Designing a minibinder against the DNA-binding protein HU

Our target is HU, a small bacterial DNA-binding protein, here from the 16SrXII group. The site is a largely hydrophobic surface formed by helices near the start of the chain and an adjoining strand. We approach it with a 63-residue binder made of two helices.

Target sequence: MNKKDLIKALAITNKASITETEEFFNNFEQVLVDAIVANQEVVLSPKVGRFILKKREAREGHNPQTGEKIQIPAKTAVVFKPSKTIKDKVAAVEVK

Starting binder: SPEMRRLYRRLVATHEFMRDSSISVRAQLKAAGKLPPEMERKMNAVIATAERFIGNIKGLLAQ

Folding the sequences together gives this model.
Amino acid sequence: MNKKDLIKALAITNKASITETEEFFNNFEQVLVDAIVANQEVVLSPKVGRFILKKREAREGHNPQTGEKIQIPAKTAVVFKPSKTIKDKVAAVEVK
Amino acid sequence: SPEMRRLYRRLVATHEFMRDSSISVRAQLKAAGKLPPEMERKMNAVIATAERFIGNIKGLLAQ
């Protein structure tokens, strides 16, 4: 179930709360994003996993049109580390 | 109906997750000294709203 489907289901269940339901999910997302940006590590849930900020080192690349070498600058990235619970549960799942 | 009751249980579980993860993240930020008052107010609002939604849906399940 994605976010849109969840909001629709709540709106059907609690007719007076569509706007409140949207604000609730948006605030949760905003708080989570802000926490991840402000911290090197945020544990979302022990059962789900955590977000970690990592530095990607500067490296050399190539201009795809000319083949010339170019410098690709260092950047901060975010990585999600799934919990052991998720890893164990998905081990038997078949993916097409 | 059985289908509606199943939907209600899934909605409760989703809101419990959002509440519990928000409580956990709030504690982590507070321990790190990185919980500004504005962020804390938003997190508290998320937790309070989730608790209200959970109570409402559980009331429907009890009928």

Every structure and binding effect we discuss is inferred by computation, and none is observed in an experiment. Each variant changes the binder and is compared with the working design, the best one so far.

Variant 1. We begin with Tyr8Trp/Met18Phe/Ala50Leu. Tyr8 rests on target Thr13, Met18 on target Phe24, Phe25 and Phe28, and Ala50 on target Phe24. This variant is predicted to bind far less avidly than the starting design, and it has no reliable pose. All three side chains grow, so crowding is plausible, though we cannot say which matters most.

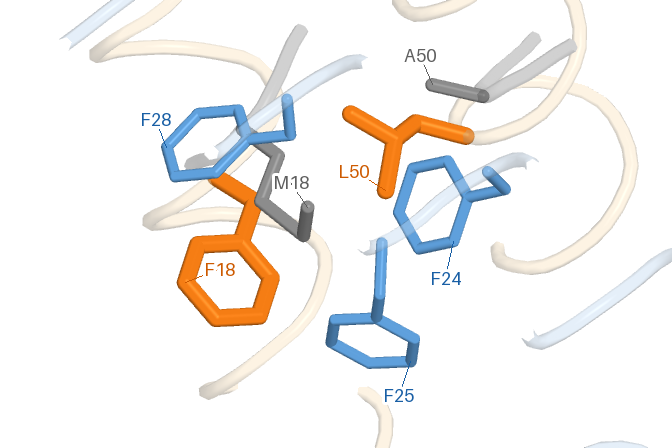
Met18Phe and Ala50Leu beside target Phe24, Phe25 and Phe28, with old side chains gray, new ones orange and target residues blue. Only one of the repeated predictions is pictured each time, with dashes for its possible hydrogen bonds; only those that persist from model to model count as bonds in the text.

Variant 2. Val46Ile changes a second-helix residue lying against target Phe24, Asn27 and Phe28. The predicted outcome is essentially no change in affinity. Isoleucine trades target Phe24 for Val31, which binder Lys42 now touches too. The extra carbon seems to shift the packing without improving it, and we keep valine.

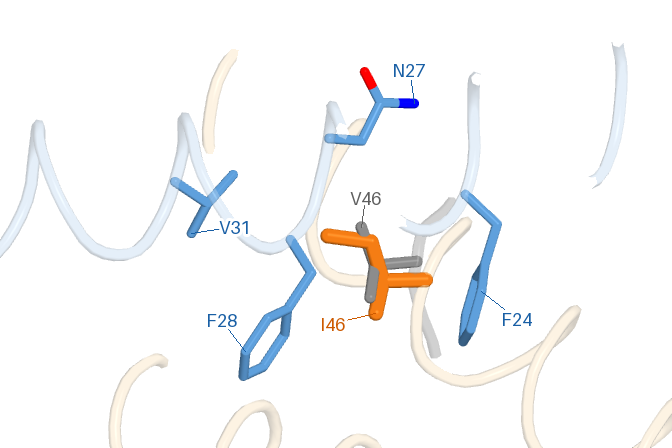
Val46Ile with target Phe24, Asn27, Phe28 and Val31.

Variant 3. Gln28Gly removes a side chain that lies against target Val43 and hydrogen bonds to its backbone. As far as predicted binding goes, this is detrimental, and the model cannot place the binder with certainty. Glycine can supply neither side-chain interaction, and it may also loosen the first helix.

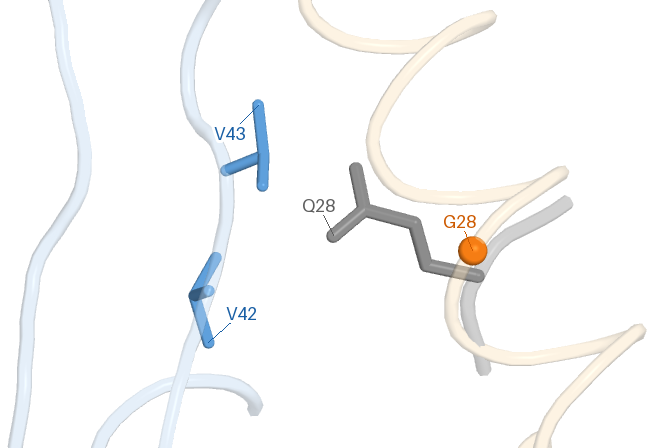
Gln28Gly beside target Val42 and Val43.

Variant 4. In Tyr8Leu/Val46Thr/Phe53Met, the original tyrosine touches target Thr13, the valine target Phe24, Asn27 and Phe28, and the phenylalanine target Phe24. The short version: much worse predicted binding. No dependable complex emerges. Losing two rings and putting a hydroxyl against aromatic residues could each contribute.

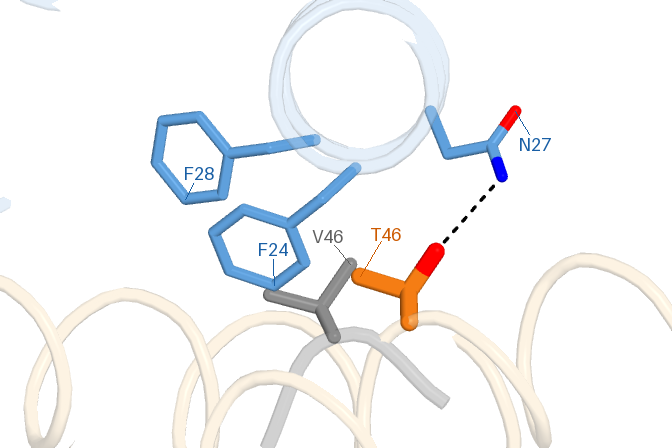
Val46Thr near target Phe24, Asn27 and Phe28.

Variant 5. Next is Leu11Asn/Met43Leu/Gly59Ala. Leu11 contacts target Leu6 and Leu10, Met43 contacts target Val31, and Gly59 has no consistent partner. Predicted binding is much higher, and this becomes the working design. Asn11 hydrogen bonds to target Thr13 and the backbone of Ala9, while touching Leu10 and Thr13. Leu43 stays on target Val31, and Ala59 still has no steady contact. Binder Leu7, Thr14 and Ile57 also pick up target Thr13, Leu10 and Asn14, respectively. The hydrogen bonds may fix the binder's position, and alanine may steady its helix, but we cannot divide the credit among the three changes.

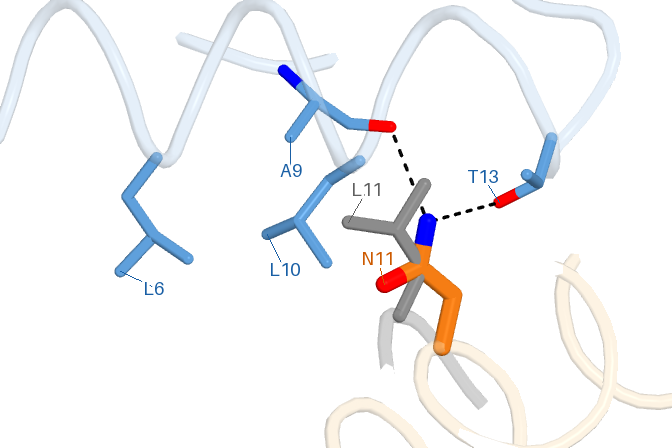
Leu11Asn among target Leu6, Ala9, Leu10 and Thr13.

Variant 6. Phe17Met/Met18Leu/Val25Leu alters the first helix. Phe17 sits on target Leu44, Ser45 and Val48, Met18 on target Phe24, Phe25 and Phe28, and Val25 only grazes target Ala35, Val42 and Val43. The variant is predicted to bind less avidly than the working design. Met17 retains only target Val48, Leu18 loses target Phe25, and Leu25 reaches target Leu32. Elsewhere, binder Met39 gains target Val31, Val46 gains target Phe24, and Leu29 loses target Asn39. Thinner packing at 17 and 18 may outweigh the additions.

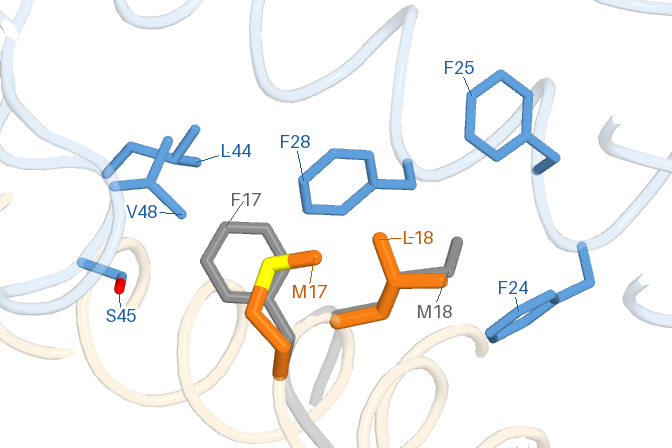
Met18Leu and Phe17Met with target Phe24, Phe25, Phe28, Leu44, Ser45 and Val48.

Variant 7. Now take Thr14Val/Phe17Tyr/Lys42Gly. Thr14 meets target Leu10, Phe17 covers target Leu44, Ser45 and Val48, and Lys42 brushes target Val31 and Asp34. We predict a large loss of affinity. Val14 keeps target Leu10, Tyr17 holds only target Val48, and Gly42 hardly reaches target Val31. The added hydroxyl may displace the ring, and glycine may weaken the second helix, but neither effect is isolated.

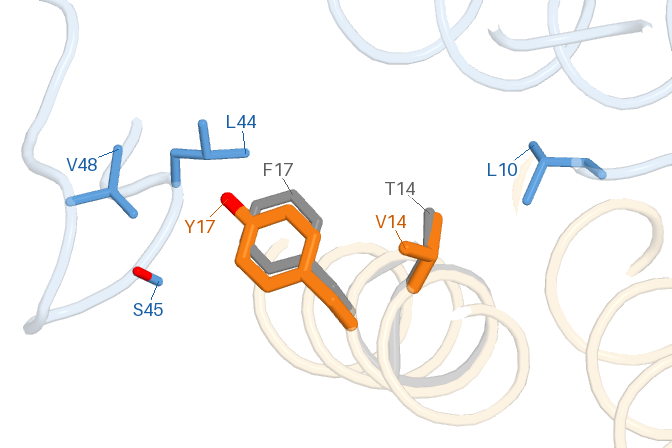
Phe17Tyr and Thr14Val with target Leu10, Leu44, Ser45 and Val48.

Variant 8. Consider Ser24Trp/Val46Thr/Phe53Met. Ser24 skims target Val43, Val46 now lies on target Asn27 and Phe28, and Phe53 spans target Asn14, Ala16, Glu20 and Phe24. For modelled binding, the combination is strongly detrimental, with no trustworthy pose. It shares Val46Thr/Phe53Met with variant 4, which casts suspicion on that pair, although the bulky tryptophan could also interfere.

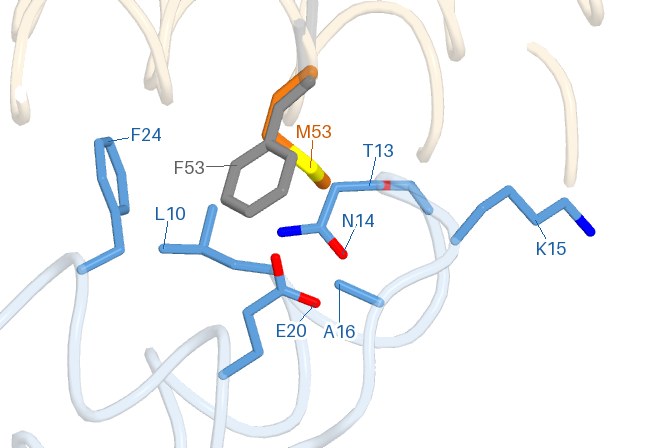
Phe53Met, laid onto the earlier design's pose, with target Leu10, Thr13, Asn14, Lys15, Ala16, Glu20 and Phe24.

Variant 9. Val46Ala/Ala50Arg/Leu60Asn runs along the second helix, where the original residues touch target Asn27 and Phe28, Phe24, and Lys15, respectively. In short, predicted binding is much worse. The binder finds no convincing placement. Two hydrophobic side chains shrink or turn polar, while a long charged one arrives where alanine met a ring, and any of these could be costly.

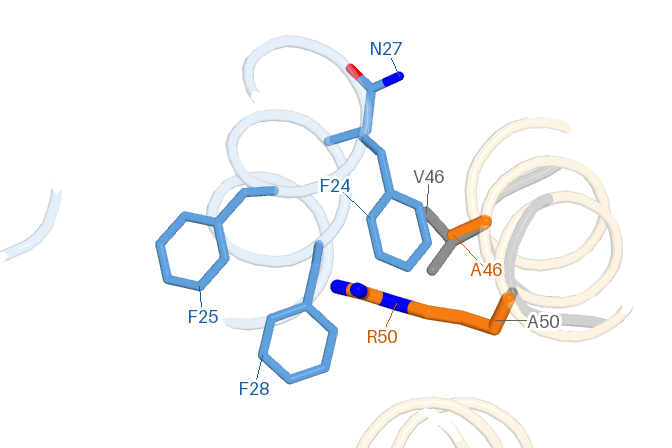
Val46Ala and Ala50Arg, laid onto the earlier design's pose, with target Phe24, Phe25, Asn27 and Phe28.

Variant 10. Ala50Tyr, on its own, replaces the methyl group facing target Phe24. Expected binding is far lower, and the pose becomes uncertain. Leucine and arginine here also belonged to variants that fared badly. The simplest inference is that the helix passes too close to target Phe24 to fit a large side chain.

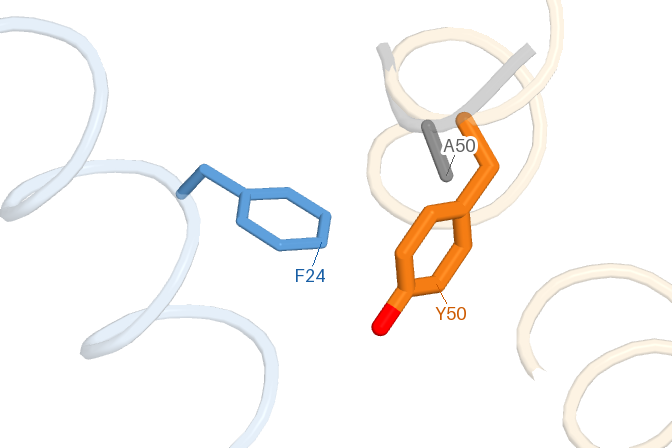
Ala50Tyr against target Phe24.

Variant 11. Phe17Asp replaces the ring resting on target Leu44, Ser45 and Val48. This variant is expected to bind far less avidly than the working design, and no reliable complex is found. Aspartate is short and charged, so it probably covers little of this mostly nonpolar patch and pays for shedding its water.

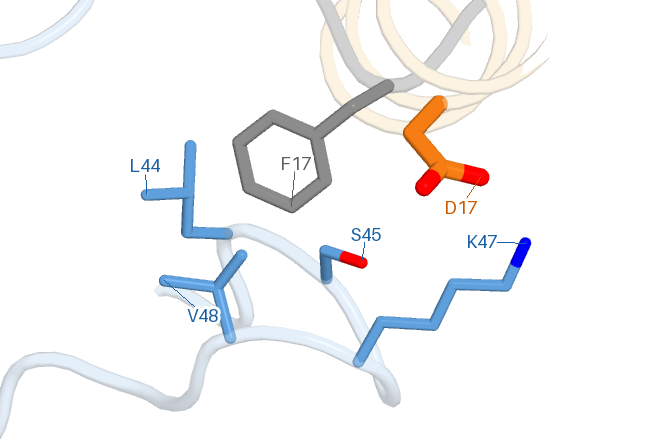
Phe17Asp near target Leu44, Ser45, Lys47 and Val48.

Variant 12. Leu43Phe changes a residue that contacts target Val31. The predicted outcome is a gain of affinity, so we carry it forward in the working design. Phe43 keeps that partner, and binder Val25 now settles against target Val42. The broader ring may fill the space more fully and help seat the neighbouring helix.

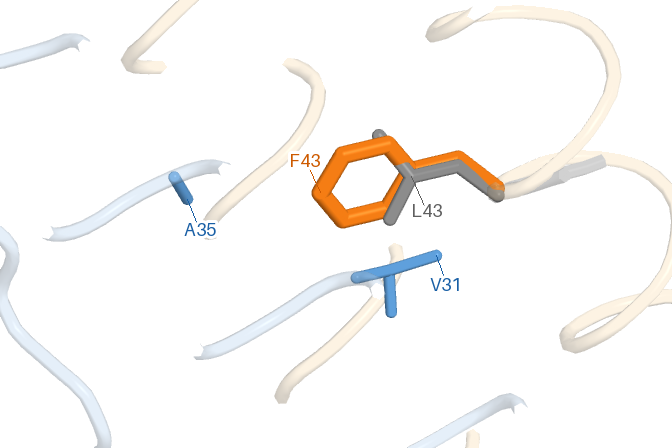
Leu43Phe beside target Val31 and Ala35.

Variant 13. Phe17Lys again changes the residue over target Leu44, Ser45 and Val48. Where predicted binding is concerned, it is highly detrimental, leaving no credible pose. With both charges faring badly here, the likely problem is exchanging a broad nonpolar ring for a charged group of either sign.

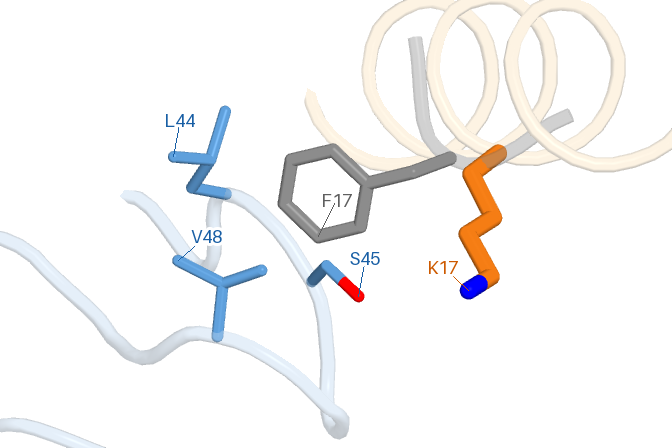
Phe17Lys with target Leu44, Ser45 and Val48.

Variant 14. Phe17Ile puts a branched hydrocarbon in place of the ring on target Leu44, Ser45 and Val48. The short version: worse modelled binding. Ile17 loses all three partners and touches target Lys47 instead. Binder Ser21 picks up target Leu44 and Lys34 hydrogen bonds to target Asn39, while Asn11 loses its packing against target Leu10. Hydrophobicity alone appears insufficient, and phenylalanine's shape and reach probably matter too.

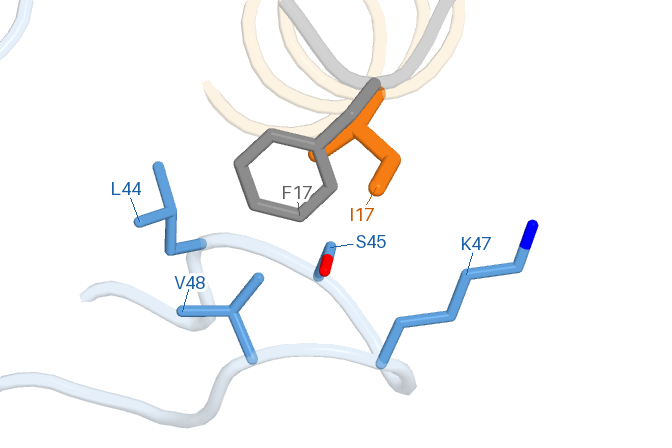
Phe17Ile with target Leu44, Ser45, Lys47 and Val48.

Variant 15. Leu29Met changes a first-helix residue touching target Ala35 and Asn39. Predicted binding is about steady. Methionine keeps target Ala35 and lets go of Asn39, suggesting that this spot tolerates a similar nonpolar side chain. We stay with leucine.

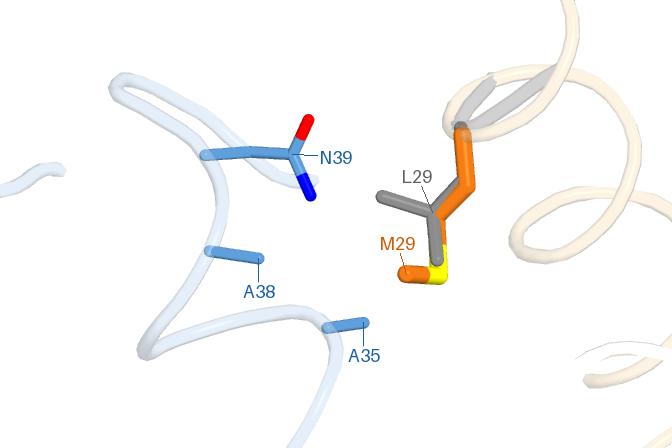
Leu29Met near target Ala35, Ala38 and Asn39.

Variant 16. In Leu29Ile/Val46Thr/Arg52Glu, the leucine touches target Ala35 and Asn39, the valine touches target Asn27, Phe28 and Val31, and the arginine forms a salt bridge with target Glu20. The variant is predicted to bind much less avidly than the working design, and its placement is unresolved. Glu52 would face a like charge. Val46Thr also turns up in another large loss, though never by itself, so the cause remains open.

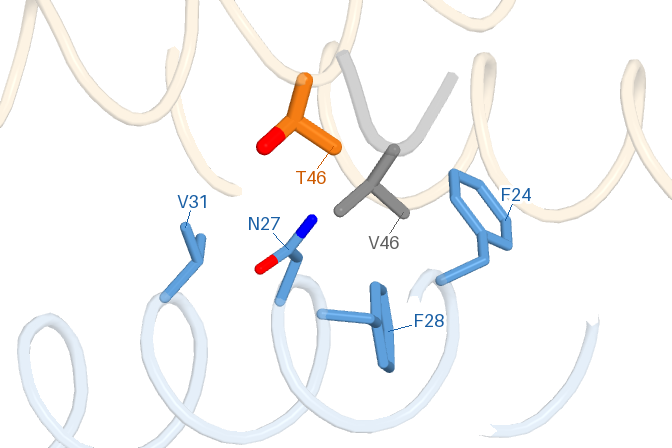
Val46Thr with target Phe24, Asn27, Phe28 and Val31.

Variant 17. Thr14Val/Met18Ala/Arg52Leu changes the residues that contact target Leu10, the Phe24, Phe25 and Phe28 cluster, and Glu20, respectively. We predict a loss of affinity. Val14 shifts to target Phe25, Ala18 retains only target Phe24 and Phe28, and Leu52 has no lasting partner. Binder Phe53 also loses target Glu20, and Ile57 loses target Asn14. The missing salt bridge and reduced filling of the aromatic cluster are both plausible causes.

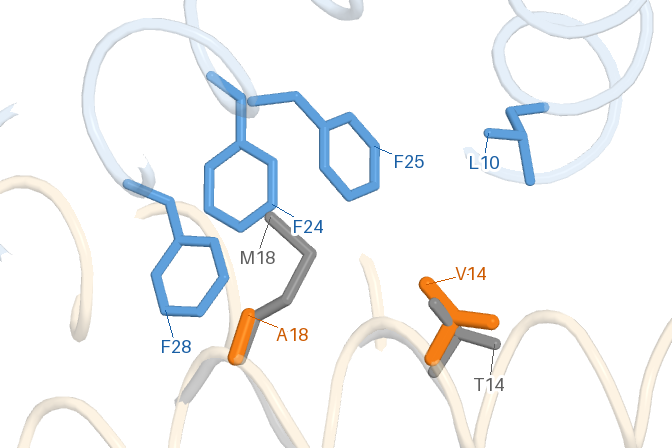
Met18Ala and Thr14Val with target Leu10, Phe24, Phe25 and Phe28.

Variant 18. Here we have Thr14Val/Gln28Tyr/Phe43Trp. Thr14 touches target Leu10, Gln28 lies on target Val43 and bonds to its backbone, and Phe43 meets target Val31. For expected binding, this is strongly detrimental. Val14 and Trp43 keep their partners, but Tyr28 loses the hydrogen bond and merely grazes target Glu41. Binder Leu29 leaves target Ala35 and Asn39, while Ser21 gains target Leu44. The lost bond echoes variant 3, though the larger rings may also push this end of the binder away.

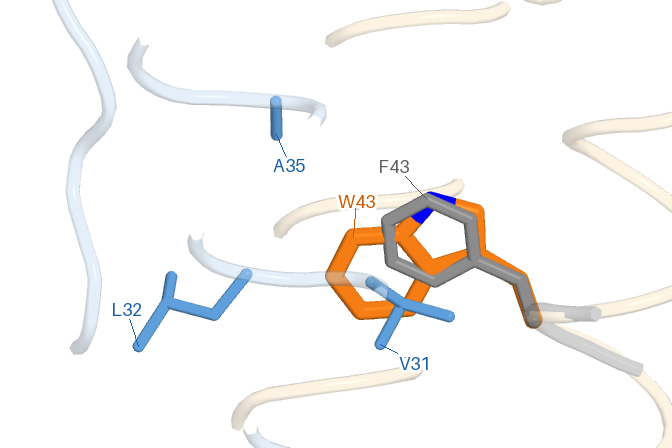
Phe43Trp beside target Val31, Leu32 and Ala35.

The best design overall is variant 12, which carries Leu11Asn/Met43Phe/Gly59Ala relative to the start. It is predicted to bind far better than the starting design, and its interface is modelled with confidence.

Final binder: SPEMRRLYRRNVATHEFMRDSSISVRAQLKAAGKLPPEMERKFNAVIATAERFIGNIKALLAQ

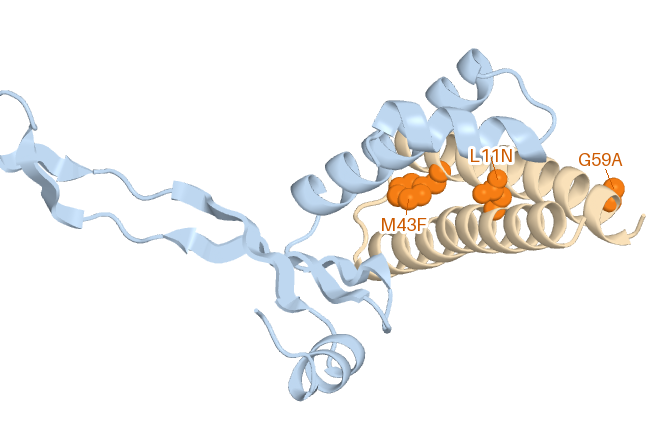
The whole final complex, with the target pale blue, the binder pale orange and the side chains that differ from the start as orange spheres.

So what does this target want? The predictions favor a closely fitted hydrophobic centre. Single changes support phenylalanine at binder 17 over target Leu44, Ser45 and Val48, phenylalanine at 43 against target Val31, and a small alanine at 50 against target Phe24. Binder 46 accepts valine or isoleucine, and 29 accepts leucine or methionine. Met18 and Phe53, both touching the target's aromatic cluster, look worth keeping, though they were only changed in combinations.

Around that centre, the predictions favor well-placed polar side chains, notably Gln28 bonding to the backbone of target Val43. With less direct evidence, they also favor Asn11 bonding to target Ala9 and Thr13, and Arg52 pairing with target Glu20. They argue against charge or loss of the ring at binder 17, bulk at 50 and removal of the side chain at 28, and more tentatively against threonine at 46 and giving up the salt bridge at 52.